Single-residue swaps in a nanobody modelled against MazF

The starting design is a 119-residue nanobody (VHH) set against MazF from Cyanobacterium aponinum, annotated as a MazE/toxin transcriptional modulator. Nothing here has been measured: the structures are computed, and every statement about binding is a prediction.

Target sequence (possibly one domain of the protein): MSDFDVFPRQGEIYLCRASKQSGDTKKRPVVVVSLDVRNQYSSTVLVVPFSSFIEGIENNPCRVLVKKGEGGLMVDSVAMADLITNIKKNYLESSVYGVISQSYLTKIQRAISLSMGVFL

Starting nanobody: QVQLVESGGGLVQAGGSLRLSCGASGTTSGINSVGWYRQASGKQRELVASIYRNGVIRYADSVKGRFTISRDNAKNTVYLQMNSLKPEDTAVYYCKAQEPLEGGALDYWGQGTQVTVSS

Here is the predicted structure of the unmutated complex.
Amino acid sequence: MSDFDVFPRQGEIYLCRASKQSGDTKKRPVVVVSLDVRNQYSSTVLVVPFSSFIEGIENNPCRVLVKKGEGGLMVDSVAMADLITNIKKNYLESSVYGVISQSYLTKIQRAISLSMGVFL
Amino acid sequence: QVQLVESGGGLVQAGGSLRLSCGASGTTSGINSVGWYRQASGKQRELVASIYRNGVIRYADSVKGRFTISRDNAKNTVYLQMNSLKPEDTAVYYCKAQEPLEGGALDYWGQGTQVTVSS
Repeated sequence: MSDFDVFPRQGEIYLCRASKQSGDTKKRPVVVVSLDVRNQYSSTVLVVPFSSFIEGIENNPCRVLVKKGEGGLMVDSVAMADLITNIKKNYLESSVYGVISQSYLTKIQRAISLSMGVFL
Repeated sequence: QVQLVESGGGLVQAGGSLRLSCGASGTTSGINSVGWYRQASGKQRELVASIYRNGVIRYADSVKGRFTISRDNAKNTVYLQMNSLKPEDTAVYYCKAQEPLEGGALDYWGQGTQVTVSS
């Protein structure tokens, strides 16, 4: 095993620490959406956060409903693709929380593209 | 609440095959993933393969194409078929089950089974 072989991979869900600026101590699930070559060699990854607040999801095409149980998620959750963000790898907890299916990853990728005005 | 028992380890010549089994008992309905890890003497424990409830499978690069993880839900058992074994595969193999919790996860480990590959 080499340290370069242990990195967050696309589609993996991690619990991550809240931003130190916010003072929020609640750990939140995020899904890694960046390419694995970037995930391996950068100190940061691109993630999409989940929220358990699901009201109004049908009015926001940049949000993807992910059913309870998928990726280990404890409740129906919203992948907020329009809130894609860059975070340091050390903000992710060291164990993989779960992995989303390819079909959900594809939906989230499409929602990211839509949030940038690219229609796939 | 979940007990894991590995079996199927042993001594085998290079190029040979073994099938490891991880039998789970207790309340297994909350388990989201089962994985195989290995620890060679003097080295850190490393992931070999994992299978998730939604069917996603992950392998370490060093075992891709040679090892296959599979699941029999009726028997509550996860298997690791190890083909084309090399001396570098010699290690204690551990089964781990992971149960998601709010804000974390609970890991269950088996006791391990020795795999020795002679050249």

Residues are numbered sequentially along each chain, not by an antibody scheme. The nanobody sits over a target strand containing Y97, G98 and V99, and over the loops nearby. In CDR2, Y52 lies against target G98 and V99, and V56 against V99. N54 hydrogen-bonds to target E70 and the V99 backbone, while R58 forms a salt bridge with E12 and a hydrogen bond to the Q10 backbone.

In CDR3, Q98 hydrogen-bonds to the backbone of target V96, and P100 rests on target G72 and Y97. N32 of CDR1 also meets G72, and framework D61 lies near the like-charged target D5. Each design below makes one swap in the nanobody and is compared with the current lead, initially the starting design.

(1) L101->R replaces a CDR3 leucine that only grazes target M74 and Y97. The swap is predicted to be neutral, and the starting design remains the lead. Arginine brushes the same two residues, which suggests that neither side chain adds much in this setting.

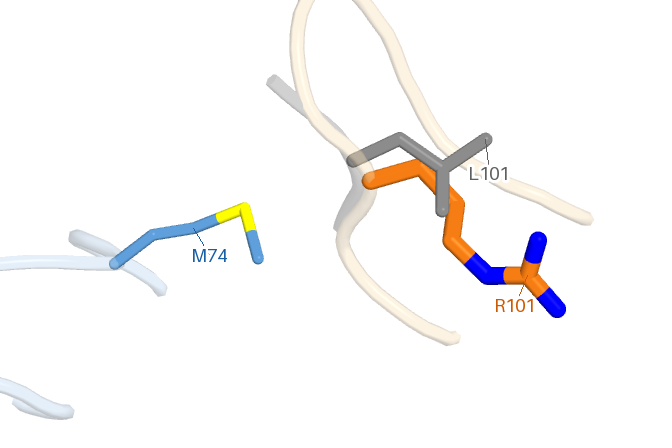
L101->R beside target M74, with the old side chain in gray, the new one in orange and target residues in blue. In every panel, a dashed line is a polar contact in that particular model; the text follows the consensus of the predictions, so the two can differ.

(2) G104->S adds a small polar side chain to CDR3, where glycine lightly contacts target L15 and Y97. Computed binding goes up, and this design becomes the current lead. Serine's contacts are just as light, but framework D61 gains a salt bridge with target R9, and framework K64 comes near that same positive residue. Serine may restrict the loop and shift how the nanobody sits, although the local contacts do not explain the gain.

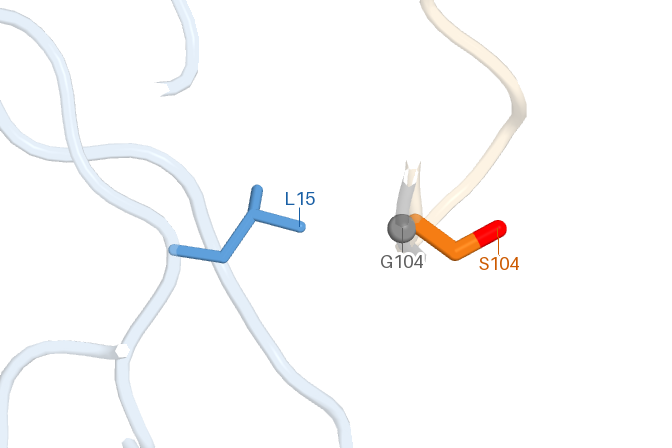
G104->S next to target L15.

(3) N54->M alters the CDR2 asparagine that hydrogen-bonds to target E70 and the V99 backbone. Predicted affinity is far lower, and the swap is dropped. The nanobody can no longer be placed reliably on the target. Methionine lacks the amide group that makes those bonds, a likely cause of the loss.

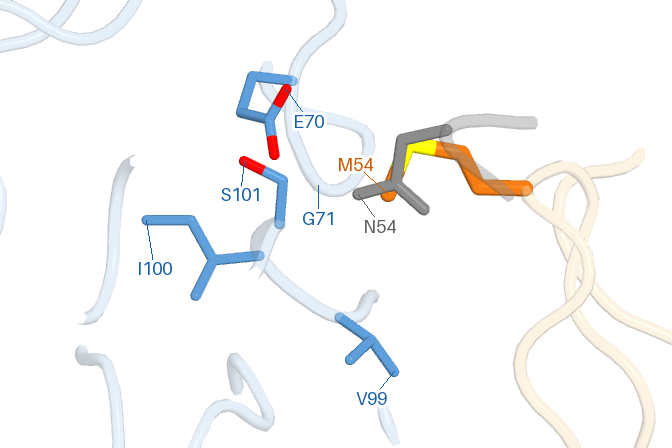
N54->M among target E70, G71, V99, I100 and S101.

(4) S104->M puts a longer, nonpolar side chain where serine skims target L15 and Y97. Computed binding goes down sharply, so serine stays. No dependable binding arrangement emerges. Since glycine and serine are both accommodated, the position may have room only for a small residue.

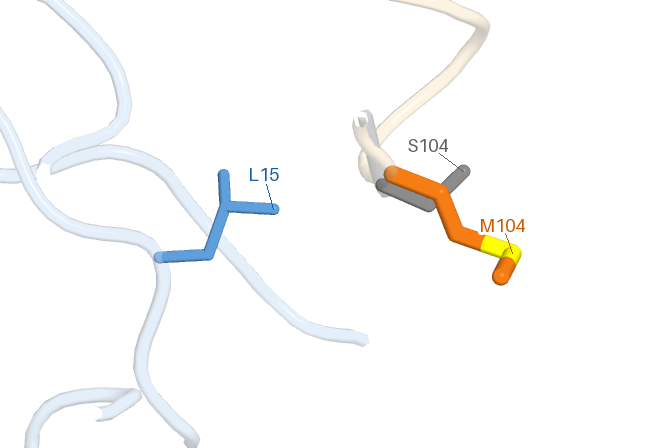
S104->M near target L15, with the variant overlaid on the earlier design's pose.

(5) L101->R is now made with S104 present, in a lead where the L101 backbone hydrogen-bonds to target Y97. The swap is predicted to be beneficial and is carried forward. Arginine keeps the backbone bond, while the salt bridge from nanobody D61 to target R9 disappears, so the contacts offer no clear reason for the gain. The contrast with design 1 suggests that the effect depends on the surrounding loop.

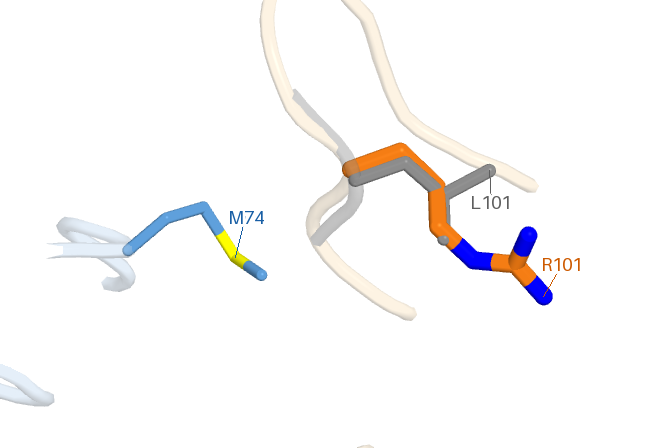
L101->R in the S104 background, beside target M74.

(6) Q98->N shortens by one carbon the CDR3 side chain that hydrogen-bonds to the backbone of target V96. Predicted affinity is lower, and glutamine is retained. Asparagine loses the bond and makes only a faint contact with target Y97. It carries the same amide group but probably cannot reach as far.

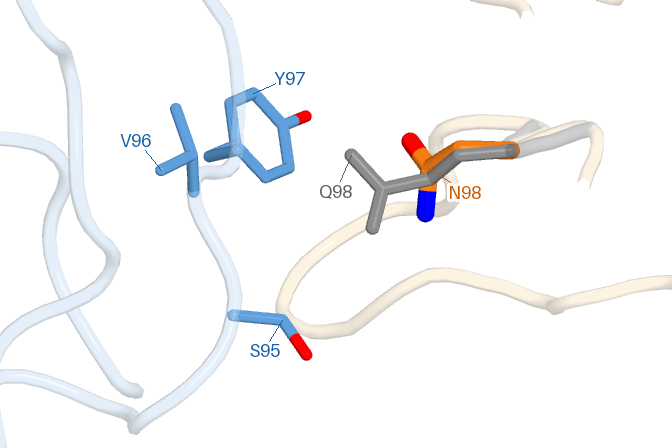
Q98->N alongside target S95, V96 and Y97.

(7) P100->L exchanges the CDR3 proline that rests on target G72 and Y97. This is predicted to be strongly deleterious, leaving the current lead in place. Leucine still lies against both residues, but nanobody N32 loses its close contact with G72. Proline's ring restricts the backbone, and it may hold a loop shape that leucine cannot.

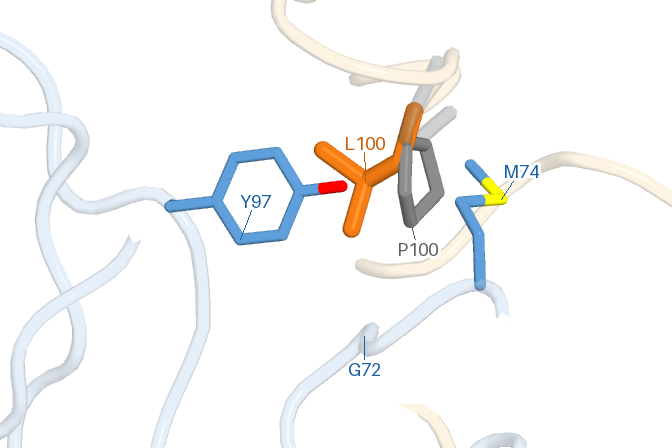
P100->L with target G72, M74 and Y97.

(8) N54->S places a small hydroxyl side chain at the position bonded to target E70 and the V99 backbone. Computed binding goes down steeply, and the swap is not kept. The model yields no trustworthy placement. Serine can form hydrogen bonds, but it is probably too short to serve both partners as asparagine does.

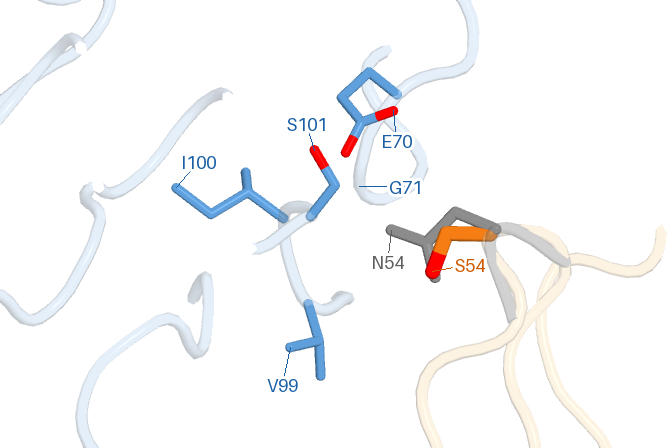
N54->S overlaid on the earlier design's pose, with target E70, G71, V99, I100 and S101.

(9) Y52->R changes the CDR2 tyrosine lying across target G98 and V99. Predicted affinity is much lower, so tyrosine remains. How this variant would sit is uncertain. A target glycine leaves the strand's backbone open to a flat ring, and a flexible, charged arginine is likely a poor cover for that surface and the adjoining valine.

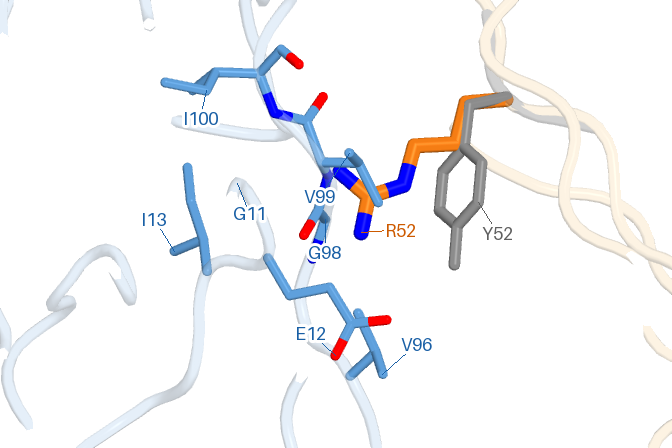
Y52->R overlaid on the earlier design's pose, with target residues including E12, V96, G98 and V99.

(10) G103->V introduces a branched side chain in CDR3, where glycine makes glancing contact with target L15 and K27. Computed binding goes down, and the current lead stands. Valine touches the same residues no more firmly. It may take away backbone freedom that the loop needs while adding little in return.

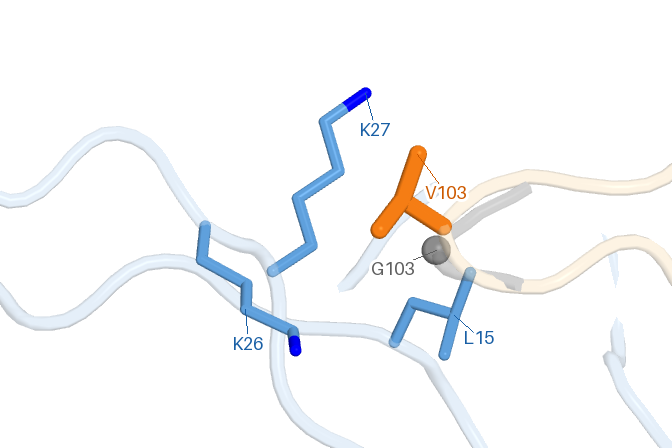
G103->V near target L15, K26 and K27.

(11) N54->R brings a positive charge to the position that hydrogen-bonds to target E70 and the V99 backbone. The swap is predicted to be highly deleterious and is set aside. Although arginine could in principle pair with E70, the model finds no convincing complex. As with methionine and serine, the likely problem is losing an amide of just the length to make both bonds.

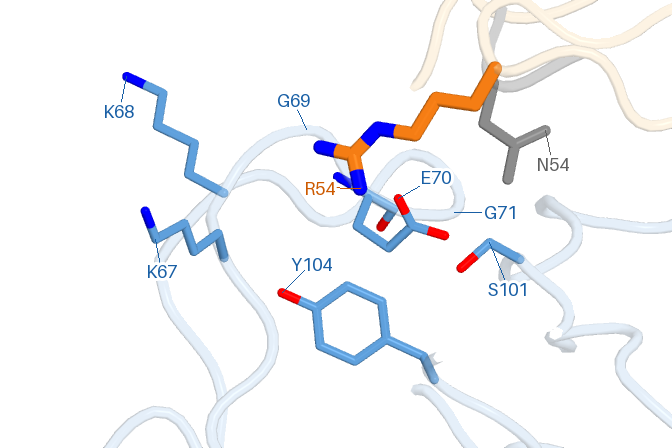
N54->R overlaid on the earlier design's pose, with target K67 through G71, S101 and Y104.

(12) A105->Q lengthens a CDR3 residue that has no consistent contact with the target. Predicted affinity is higher, making this the current lead, with S104, R101 and Q105. Glutamine settles against target Y97, and the salt bridge between nanobody D61 and target R9 returns. The longer, uncharged side chain probably helps by covering tyrosine surface that alanine cannot reach.

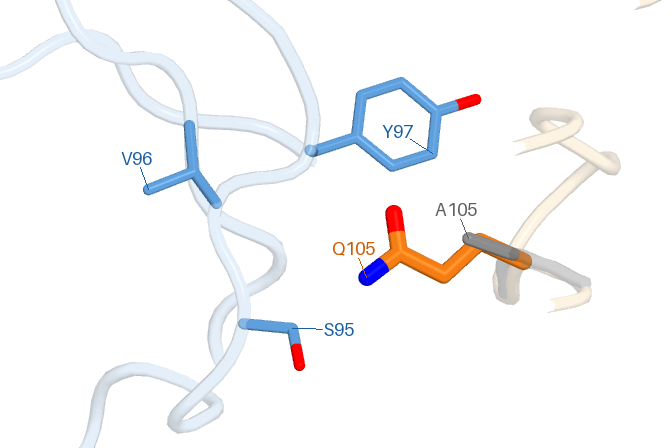
A105->Q beside target S95, V96 and Y97.

(13) G103->Y sets an aromatic ring where glycine grazes target L15 and K27. The change is predicted to be deleterious, and glycine is kept. Tyrosine lies against target K26, but the salt bridge that nanobody E102 makes with K26 in the current lead is lost. That trade may be unfavorable, and the valine result also points to a loop that prefers glycine's flexibility.

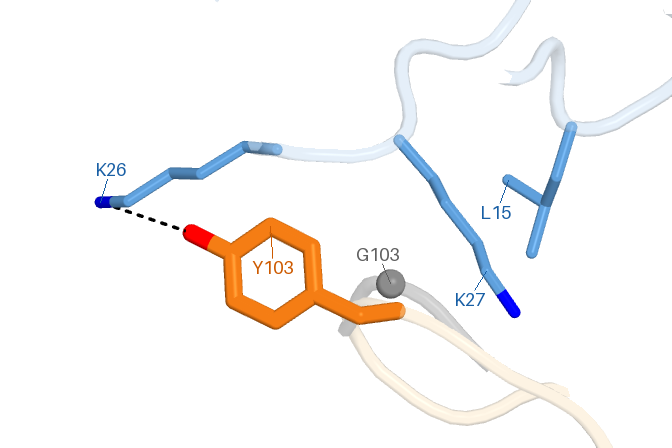
G103->Y with target L15, K26 and K27.

(14) P100->I replaces a proline that now contacts target M74 as well as G72 and Y97. Computed binding goes down by a wide margin, and proline stays. Isoleucine keeps G72 and Y97 but loses M74. Nanobody N32 and Q98 gain hydrogen bonds to the backbones of target Y97 and V96, respectively, while framework D61 and K64 lose contact with target R9. The nanobody appears to sit differently without proline, and the new bonds do not compensate.

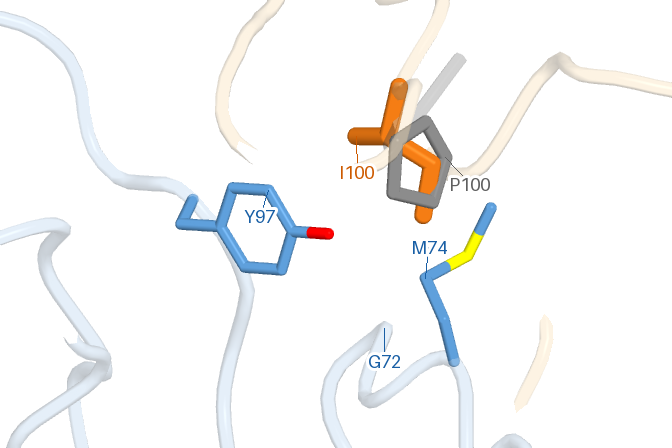
P100->I against target G72, M74 and Y97.

(15) Q105->D substitutes a short acidic side chain for the glutamine resting on target Y97. Predicted affinity is far lower, so the lead keeps glutamine. The variant has no well-defined position on the target. Alanine is tolerated here without steady contact, so lost reach seems an incomplete explanation, and a negative charge beside the tyrosine may itself be costly.

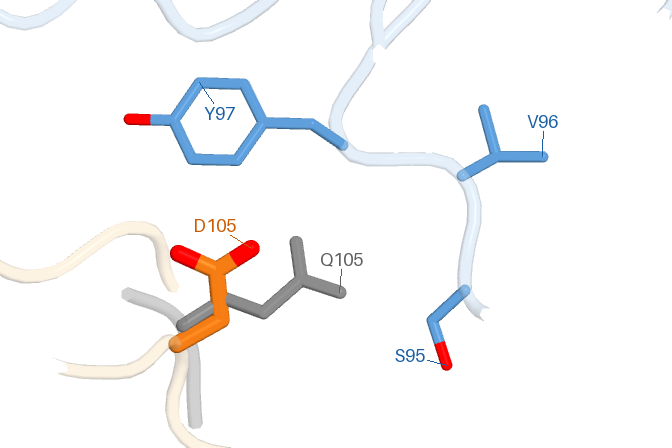
Q105->D overlaid on the earlier design's pose, with target S95, V96 and Y97.

(16) N54->L puts a nonpolar residue of similar size and shape in place of the asparagine bonded to target E70 and the V99 backbone. A strongly deleterious effect is predicted, and asparagine is retained. The complex again cannot be modelled with confidence. Because leucine roughly matches asparagine's outline, the result suggests that the hydrogen bonds matter more than filling the space.

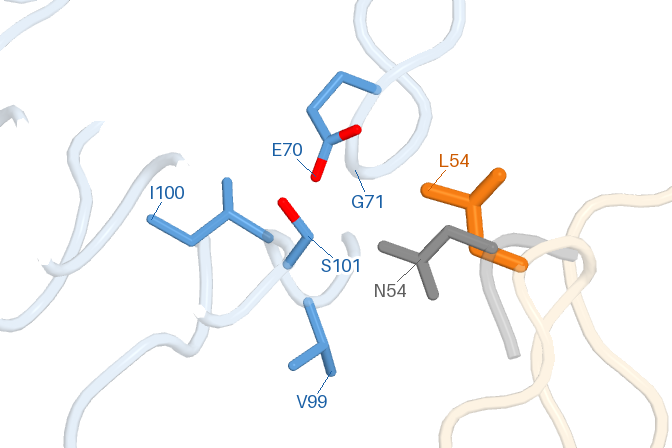
N54->L among target E70, G71, V99, I100 and S101.

(17) P100->R places a long, charged side chain where proline meets target G72, M74 and Y97. Computed binding goes down markedly, and the current lead is unchanged. Arginine contacts all three, yet framework D61 and K64 part from target R9. Together with leucine and isoleucine, this suggests that touching the same residues cannot replace proline's compact shape and backbone constraint.

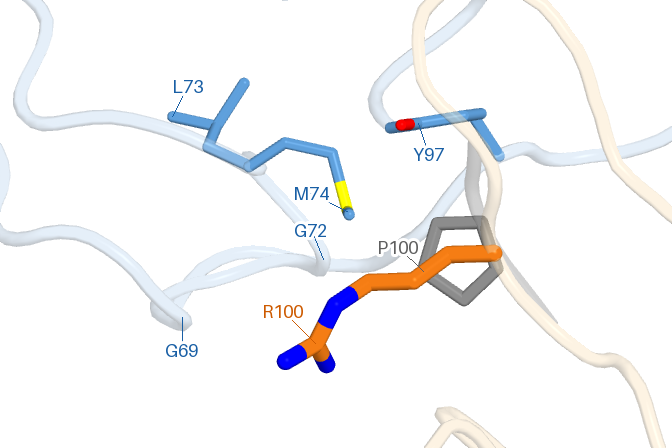
P100->R with target G69, G72, L73, M74 and Y97.

(18) N32->D turns an amide into an acid in CDR1, at a position now in light contact with target G69, G71, G72, Y97 and G98. Predicted affinity is much lower, and the swap is discarded. No reliable binding mode is found. The shape hardly changes, so the probable cause is a negative charge facing a glycine-rich surface close to target E70.

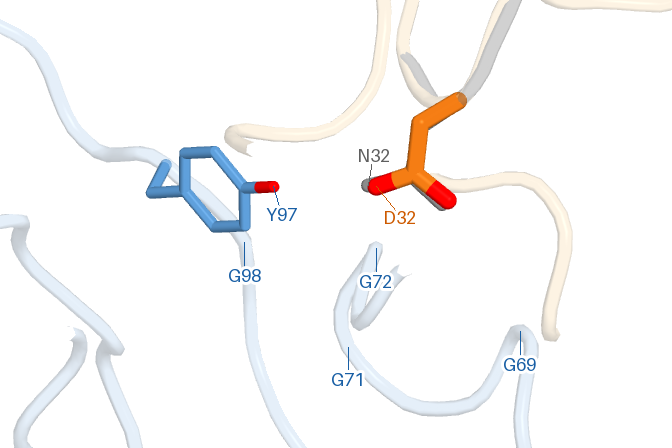
N32->D overlaid on the earlier design's pose, with target G69, G71, G72, Y97 and G98.

The best design overall is design 12, carrying G104->S, L101->R and A105->Q, all in CDR3. Its predicted affinity is far higher than that of the starting design, although confidence in the modelled interface is only moderate.

Final nanobody: QVQLVESGGGLVQAGGSLRLSCGASGTTSGINSVGWYRQASGKQRELVASIYRNGVIRYADSVKGRFTISRDNAKNTVYLQMNSLKPEDTAVYYCKAQEPREGSQLDYWGQGTQVTVSS

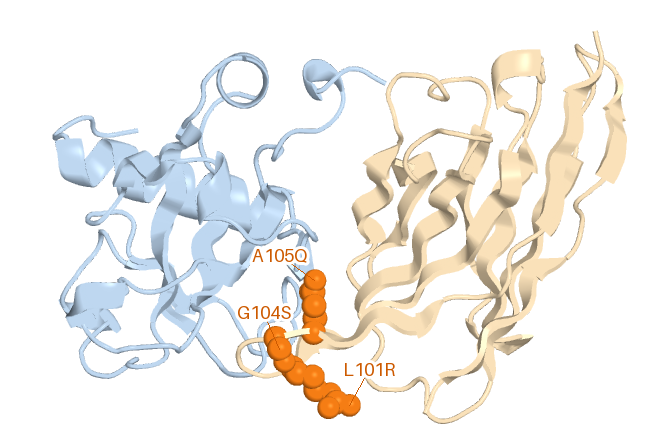
The whole final complex, with the target in pale blue, the nanobody in pale orange and the side chains that differ from the start as orange spheres.

Against this target, the predictions favor a binder built around the strand from Y97 to V99 and the loop from E70 to M74. In CDR2, they favor an aromatic residue at 52 over target G98 and V99, and asparagine at 54 to bond with E70 and the V99 backbone. In CDR3, they favor proline at 100 against target G72, M74 and Y97, and glutamine at both 98 and 105. In the final model, nanobody Q98 bonds to the backbone of target Y97, while Q105 rests against that residue. The loop does best with glycine at 103, serine at 104 and, once that serine is present, arginine at 101.

Nanobody V56 also contacts target V99, and R58, D61 and E102 form salt bridges with target E12, R9 and K26, respectively. None of these four positions is varied, and the D61 bridge comes and goes even among improved designs, so their importance is unsettled. The predictions argue against replacing nanobody N54 or P100, putting arginine at 52, shortening Q98, adding bulk at 103 or 104, and placing aspartate at 32 or 105.